The target is a DUF503 domain-containing protein from Planctomycetota, shown here as a sequence that may be just one domain of it. The binder is a nanobody, a single antibody domain that grips mainly through three loops, CDR1, CDR2 and CDR3. Residues are numbered sequentially along each chain as shown.

Target sequence: MFTGSARICIHLQGVATLKEKRMIVKSVIGRLKSRFNVSAAEIDRLDNKQMAVLGIAVVSNDRTFTISQLDTILSFIYNDGRFYVGDVKKDVCAFDEF

Starting nanobody: QVQLVESGGGLVQAGGSLRLSCAASGRTSNIFNMGWFRQAPGKEREFVAVVRWKGGSTDYAHSVKGRFTISRDNAKNTVYLQMNSLKPEDTAVYYCAVTIRLGPHLYENYWGQGTQVTVSS

Here is the predicted structure of the unmutated complex.
Amino acid sequence: MFTGSARICIHLQGVATLKEKRMIVKSVIGRLKSRFNVSAAEIDRLDNKQMAVLGIAVVSNDRTFTISQLDTILSFIYNDGRFYVGDVKKDVCAFDEF
Amino acid sequence: QVQLVESGGGLVQAGGSLRLSCAASGRTSNIFNMGWFRQAPGKEREFVAVVRWKGGSTDYAHSVKGRFTISRDNAKNTVYLQMNSLKPEDTAVYYCAVTIRLGPHLYENYWGQGTQVTVSS
Repeated sequence: MFTGSARICIHLQGVATLKEKRMIVKSVIGRLKSRFNVSAAEIDRLDNKQMAVLGIAVVSNDRTFTISQLDTILSFIYNDGRFYVGDVKKDVCAFDEF
Repeated sequence: QVQLVESGGGLVQAGGSLRLSCAASGRTSNIFNMGWFRQAPGKEREFVAVVRWKGGSTDYAHSVKGRFTISRDNAKNTVYLQMNSLKPEDTAVYYCAVTIRLGPHLYENYWGQGTQVTVSS
């Protein structure tokens, strides 16, 4: 079993209020869950109107496919246009066989 | 590897102007965007402005809209930040940032060392 995860820092563009930030973040997470078989959430900076930290996770039986899914999801996030993607950390873990 | 070299920082009176420059060198064949961030003492780094390399569209932080203008020179892999009507709250270290597209779904971010901007009242 392979799990892939990422921590993505996004910087909001033209946002004046925390309500506006939260609407954009909810939209991004909703779009991710609609397009991909992914677990996604805001995981840090919840009260910061200028930035958010997103967490994503995927699971599969193939390391290469897991990496490809993470990269596809990240590319979708990079191309949203409502924010600047800052720091990204990725990890792919193998769990022991039964 | 990508290197970013910032210049144009300094000390300026409130209401004044500065122009920052940042040149990208190294593996820069496919720049996705370039932009500016800033960090005041004791605060997190915050977004200022970005320009997309293809098409040249721009976006700004709400706090600088109408006062700052980002521009690019694609031939020189250089981004500029024209900062007008400067305020003491604009005092920060300003960082250049670049996102390089390495493949269809592969992106990498690089940061400059920063240049100090100080706005005195």

Every structure and every binding outcome described here is computed from modelled complexes; none has been measured.

The starting design sits across a target helix (Asp71 to Asn79) and the neighbouring strands and loops. CDR3 covers the helix: binder His105 lies against target Asp71, Thr72 and Ser75 and hydrogen-bonds to Ser75, while binder Tyr107 packs against Ser75 and Tyr78 and hydrogen-bonds to Asn79. Binder Asn109 bonds to target Tyr78 and to the backbone of Val85 and Gly86. From CDR1, binder Phe32 also rests on Tyr78. CDR2 and the framework cover the strands: binder Val50, Phe37 and Phe47 gather around target Tyr84, binder Asp59 meets Gln13, and binder Glu44 forms a salt bridge with Arg45.

Each variant below is compared with the running best, which at first is this starting design.

### N33Y + V98Y

Scored in the model, N33Y + V98Y comes out as a predicted loss, so the starting design stays the running best. Binder Asn33 (CDR1) and Val98 (CDR3) both only graze target Tyr84. Tyr33 packs fully against that ring, but Tyr98 finds no steady partner, and the backbone pairing between binder Tyr60 and target Gly14 disappears. One added aromatic contact may not repay the disturbance caused by two bulkier side chains.

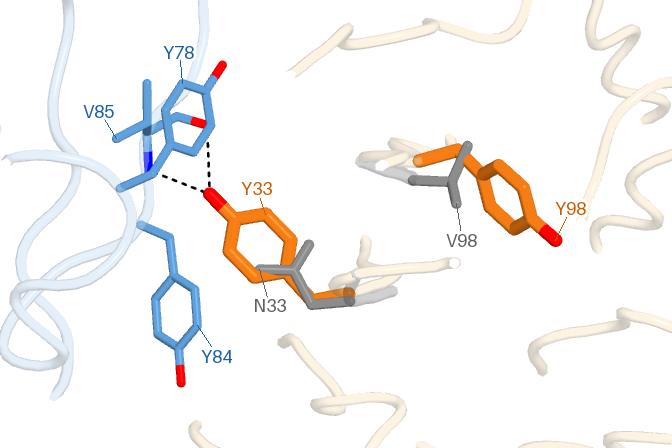
N33Y and V98Y on the binder, with the old side chains in gray, the new ones in orange and target residues Tyr78, Tyr84 and Val85 in blue. Here and below, any dashes link polar atoms that lie close in one sampled model; the description keeps to bonds found in a majority of the models.

### F32Y + R52K

With the running best as the baseline, F32Y + R52K is predicted to lower affinity for the target by a large margin, and it is set aside. Binder Phe32 (CDR1) packs on target Tyr78; Tyr32 makes only glancing contact with Tyr78 and Asn79. In CDR2, Arg52 skims target Gly81, and Lys52 keeps the positive charge but holds no lasting contact. The added hydroxyl may suit this greasy contact poorly, though the pair cannot show which mutation matters more.

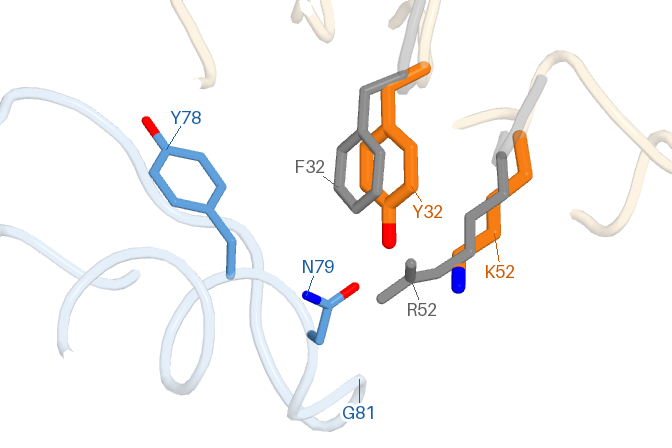
F32Y and R52K, shown with target residues Tyr78, Asn79 and Gly81.

### P104I

The P104I variant should bind the target more tightly than the running best, according to the prediction, and it becomes the new running best. Residue 104 sits in CDR3, and both Pro104 and Ile104 merely brush target Ser75. The visible change is elsewhere: binder Asn33 now packs on target Tyr84. Replacing proline frees the backbone at this point, which may let the loop settle better, but the contacts themselves explain little of the gain.

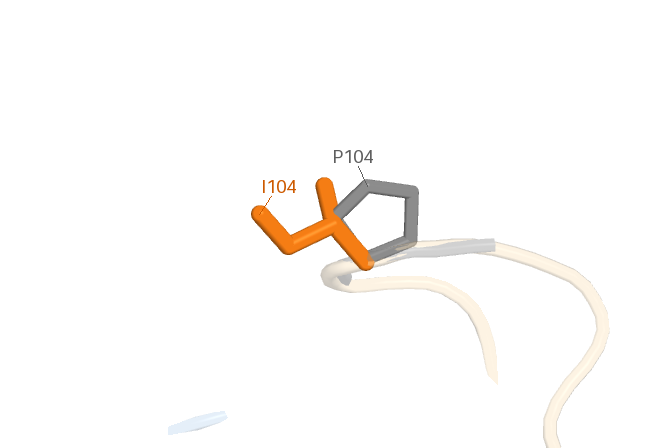
P104I in CDR3, where no target residue is close enough to be drawn.

### L106N + Y107F

In this binder, L106N + Y107F is predicted to reduce binding, so the P104I design is kept. Both residues are in CDR3. Leu106 packs against target Asp71, while Asn106 has no steady contact. Phe107 keeps Tyr107's packing on target Ser75 and Tyr78 but gives up the hydrogen bond to Asn79. Each mutation removes something, and the pair does not say which loss counts. A plausible reading is that polar Asn106 cannot replace the nonpolar cover of leucine.

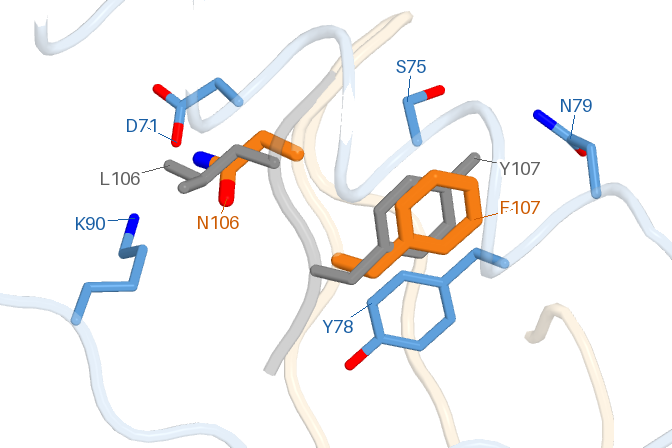
L106N and Y107F beside target residues Asp71, Ser75, Tyr78, Asn79 and Lys90.

### D59F + H105Y

Judged against the running best, D59F + H105Y confers greatly diminished predicted binding, and it is not carried forward. In CDR2, Asp59 packs on target Gln13, whereas Phe59 turns to Phe83 and Tyr84. In CDR3, His105 touches Asp71, Thr72 and Ser75 and bonds to Ser75; Tyr105 keeps only Thr72.

The surroundings shift too. The backbones of binder Thr58 and Tyr60 gain hydrogen bonds to target Gln13, and binder His62 packs on Gln50. Meanwhile binder Phe37 loses His11, Phe47 loses Gln13, and Glu44 loses its packing on Arg45. The new contacts seem not to make up for the helix and framework contacts given up.

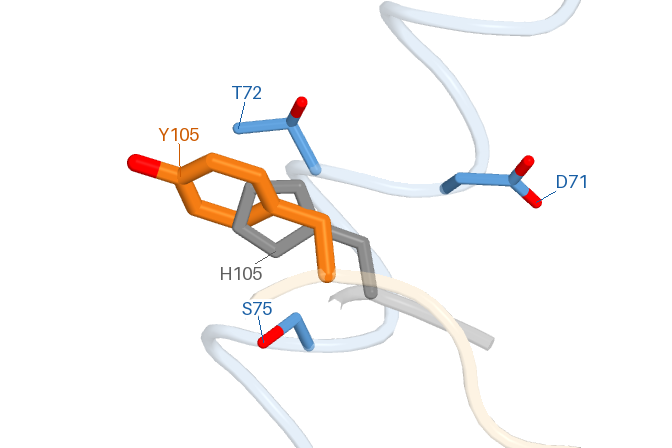
H105Y in CDR3, facing target residues Asp71, Thr72 and Ser75.

### D59Y + Y107T

D59Y + Y107T is predicted to weaken binding severely, and the running best is unchanged. Before the change, binder Asp59 (CDR2) packs on target Gln13, and Tyr107 (CDR3) covers Ser75 and Tyr78 while bonding to Asn79. The model does not settle on a dependable arrangement for the variant, so its new contacts cannot be described. Threonine is much smaller than tyrosine and has no ring, so thinner cover over target Tyr78 is a likely part of the problem.

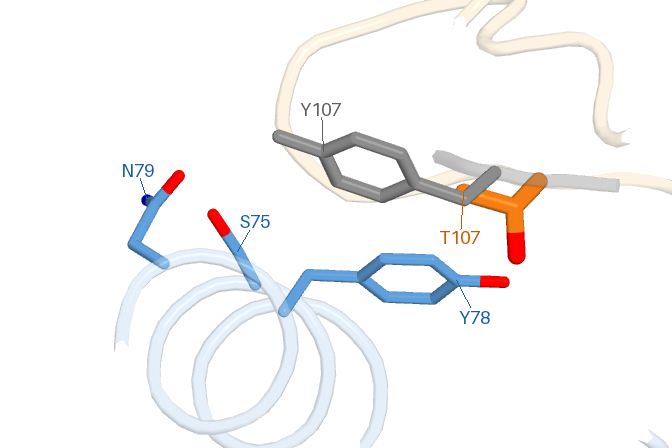
Y107T in CDR3, near target residues Ser75, Tyr78 and Asn79.

### R52Q

Scored alone, R52Q is a large predicted loss, and it is dropped. Arg52, in CDR2, only grazes target Gly81, and Gln52 has no steady contact at all. Binder Phe32, over in CDR1, also stops packing on target Tyr78. Glutamine is polar but uncharged and shorter, so losing arginine's charge and reach may matter here, although so light a contact does not account for so large a drop.

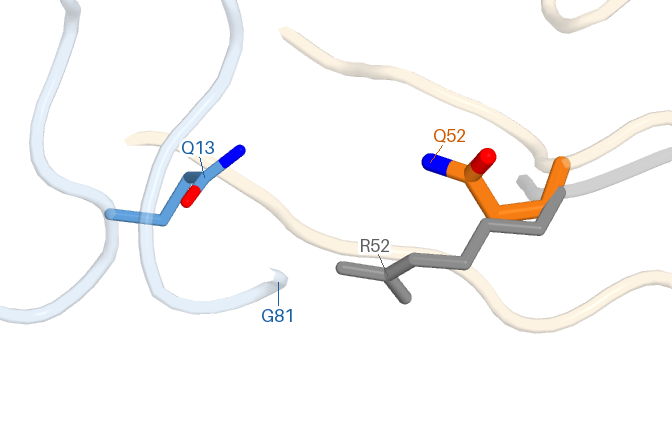
R52Q in CDR2, with target residues Gln13 and Gly81.

### N33H + V50P

With the running best as the baseline, N33H + V50P is predicted to lower affinity strongly, and it goes no further. Asn33 (CDR1) and Val50 (CDR2) both pack on target Tyr84, and so do His33 and Pro50. The listed contacts therefore do not explain the result. Proline is rigid and restricts the backbone, so strain within the binder is one possibility, but His33 could equally be at fault.

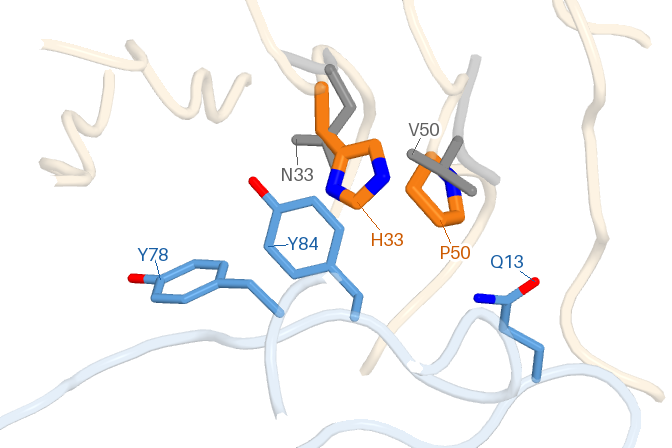
N33H and V50P around target residues Gln13, Tyr78 and Tyr84.

### R52F

The R52F variant should bind the target far less tightly than the running best, by prediction, so the arginine stays. Arg52 lightly touches target Gly81 from CDR2. With Phe52 the modelled pose is too uncertain to read contacts from. What is certain is the chemistry: a charged, flexible side chain gives way to a nonpolar ring, and this spot appears not to welcome that exchange.

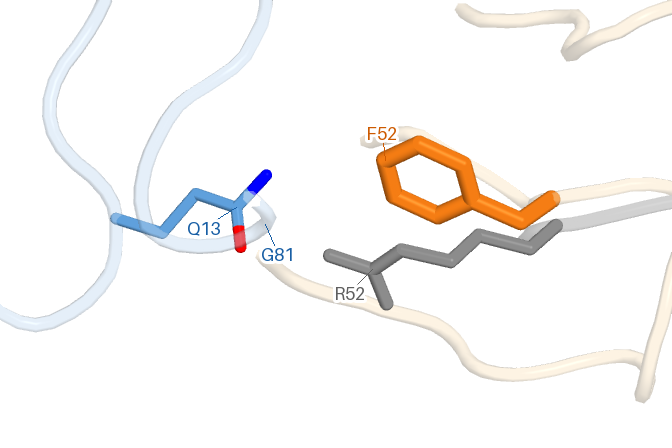
R52F in CDR2, with target residues Gln13 and Gly81.

### R52W

In this binder, R52W is predicted to reduce binding, and the running best holds. The drop is plain but less severe than with Gln52 or Phe52. Trp52 leaves target Gly81 and grazes Gln13, Phe83 and Tyr84, while binder His62 no longer packs on Ala16. The large ring reaches more residues but rests firmly on none, which may be why it does not make up for the lost arginine.

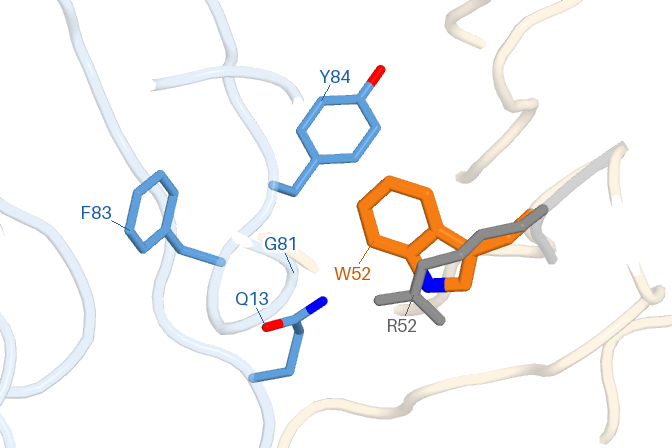
R52W in CDR2, with target residues Gln13, Gly81, Phe83 and Tyr84.

### N33Q + V50L

Judged against the running best, N33Q + V50L confers much poorer predicted binding, and it is not kept. Binder Asn33 and Val50 both start out packed on target Tyr84. Neither replacement has a pose reliable enough to interpret. Both mutations preserve the general character of the side chain but make it longer, so crowding around Tyr84 is a reasonable suspicion, with no way to divide the blame.

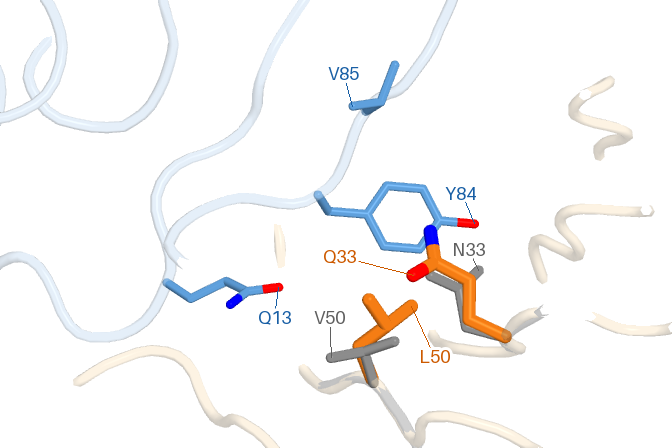
N33Q and V50L laid onto the earlier design's pose, with target residues Gln13, Tyr84 and Val85.

### F32N + L106F

F32N + L106F is predicted to weaken binding heavily, and the running best stands. Phe32 (CDR1) packs on target Tyr78, and Leu106 (CDR3) packs on Asp71. The variant's own contacts remain unresolved in the model. Asn32 swaps an aromatic ring for a small polar group, which probably costs cover on Tyr78; the share due to Phe106 is unknown.

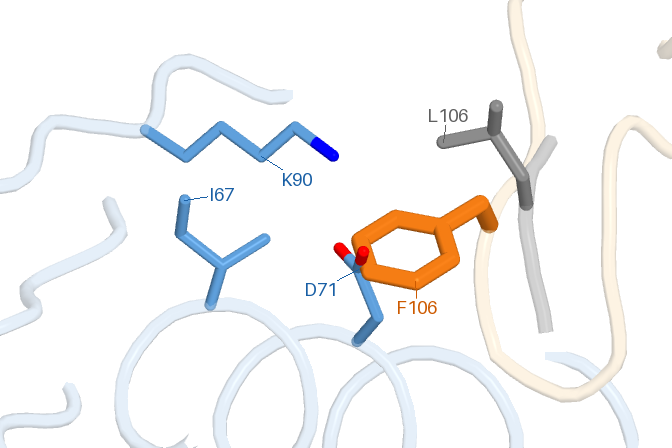
L106F laid onto the earlier design's pose, with target residues Ile67, Asp71 and Lys90.

### H105N + Y107F

Scored together, H105N + Y107F is a predicted gain, and the pair joins P104I in the running best. In CDR3, Asn105 gives up His105's packing on target Thr72 but hydrogen-bonds to both Thr72 and Ser75, and it still packs on Asp71 and Ser75. Phe107 again keeps Ser75 and Tyr78 while losing the bond to Asn79. The extra bond at 105 may offset the one lost at 107, though the two effects are not separated.

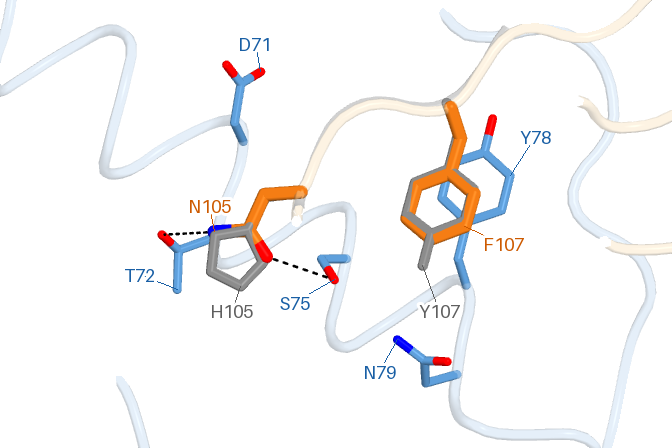
H105N and Y107F over target residues Asp71, Thr72, Ser75, Tyr78 and Asn79.

### F107Y + N109E

With the running best as the baseline, F107Y + N109E is predicted to lower affinity by a wide margin, so Phe107 and Asn109 remain. Tyr107 is the residue the design began with. Asn109, also in CDR3, bonds to target Tyr78 and to the backbone of Gly86. No trustworthy pose emerges for the variant. Glutamate replaces a neutral amide with a longer, negatively charged group, a likely but unisolated source of trouble.

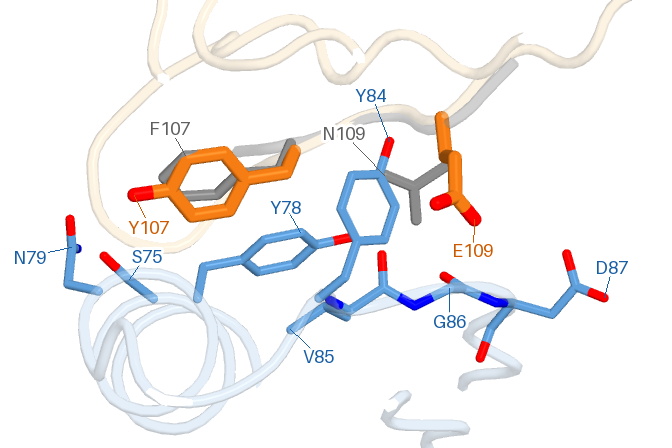
F107Y and N109E laid onto the earlier design's pose, with target residues Ser75, Tyr78, Asn79, Tyr84, Val85, Gly86 and Asp87.

### F32I + V98M

The F32I + V98M variant should bind the target far less tightly than the running best, the prediction says, and it is discarded. Phe32 (CDR1) packs on target Tyr78; Val98 (CDR3) just touches Tyr84. The variant's contacts are again too uncertain to list. Ile32 is still nonpolar but lacks a ring, so aromaticity may matter here, though Met98 could contribute.

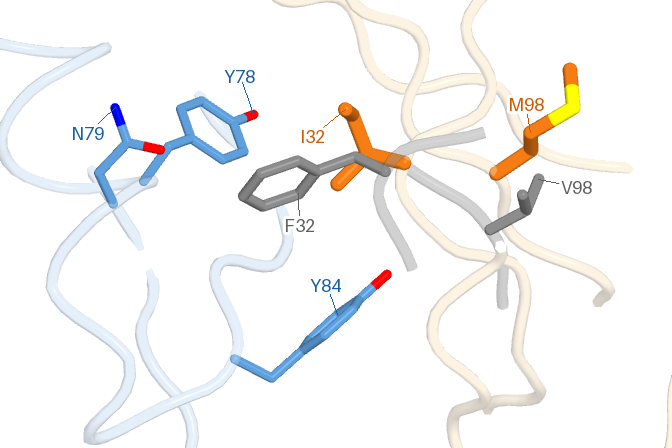
F32I and V98M, near target residues Tyr78, Asn79 and Tyr84.

### T99I + N105H

In this binder, T99I + N105H is predicted to boost binding, and it becomes the new running best. Both positions are in CDR3. Thr99 packs on target Tyr78 and bonds to Tyr84; Ile99 trades that bond for packing on both tyrosines. His105 returns, recovering its packing on Thr72 beside Asp71 and Ser75 and keeping the bond to Ser75, but not the one to Thr72. Wider nonpolar cover at 99 may help, but the two mutations share the credit.

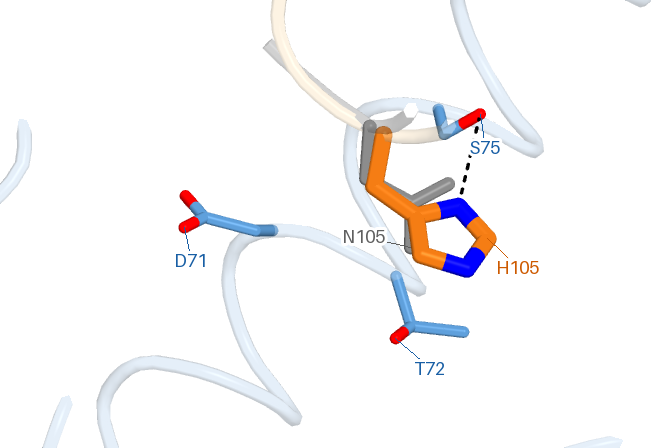
N105H in CDR3, facing target residues Asp71, Thr72 and Ser75.

### N33D + F107L

Judged against the running best, N33D + F107L confers far weaker predicted binding, and it is rejected. Asp33 packs on target Tyr84, which Asn33 only grazes, and Leu107 still covers Ser75 and Tyr78. Binder Trp111 even gains packing on Gly86. The losses are elsewhere: binder Tyr60's backbone pairing with Gly14, His62's packing on Ala16 and His105's bond to Ser75. The new negative charge at 33 may contribute, but this is not isolated.

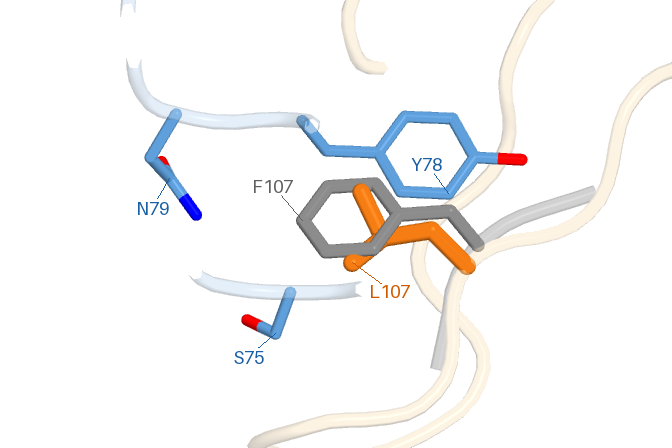
F107L in CDR3, with target residues Ser75, Tyr78 and Asn79.

### The best design

The overall best carries T99I, P104I and Y107F, with His105 as at the start. It is predicted to bind far better than the starting design, and its modelled interface is confident.

Final nanobody: QVQLVESGGGLVQAGGSLRLSCAASGRTSNIFNMGWFRQAPGKEREFVAVVRWKGGSTDYAHSVKGRFTISRDNAKNTVYLQMNSLKPEDTAVYYCAVIIRLGIHLFENYWGQGTQVTVSS

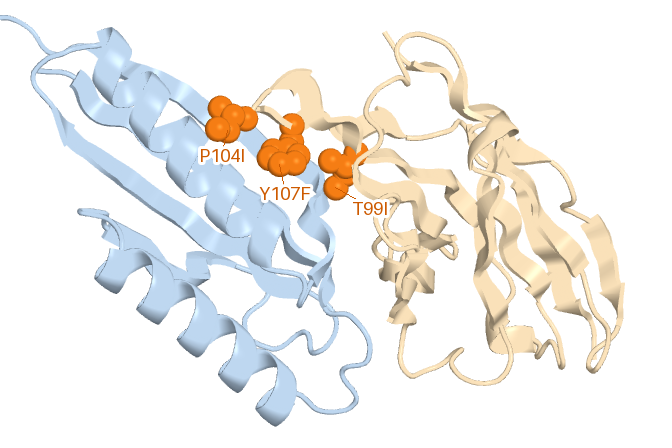
The whole final complex, with the target in pale blue, the binder in pale orange and the side chains that differ from the start as orange spheres.

### What this target wants from a binder

The predictions favor broad, mostly nonpolar cover over target Tyr78 and Tyr84, framed by a few well-placed polar contacts.

At binder position 32, keep phenylalanine: tyrosine, asparagine and isoleucine all appear in much weaker variants, though always with a partner mutation. At 107, an aromatic ring is favored. Phenylalanine is in the best design without the bond to Asn79, while threonine and leucine appear only in losing pairs. At 99, isoleucine can cover both tyrosines. At 106, leucine is the safer choice against Asp71.

At 105, histidine or asparagine can serve the helix through Asp71, Thr72 and Ser75; tyrosine fared badly alongside D59F. At 109, asparagine suits Tyr78 and the strand backbone, and an acid there is a risk.

Arginine at 52 has the clearest support, since glutamine, phenylalanine and tryptophan each lose on their own. In the final model it hydrogen-bonds to the backbone of target Gly81. Isoleucine at 104 also helps on its own, though its contacts do not show why.

Avoid disturbing Asn33, Val50 and Asp59 without good reason: every variant that changes them is predicted to be weaker, although none tests them alone. More contact with Tyr84 is not enough by itself, as the changes at 33 show. The rest of the interface has to stay in place too.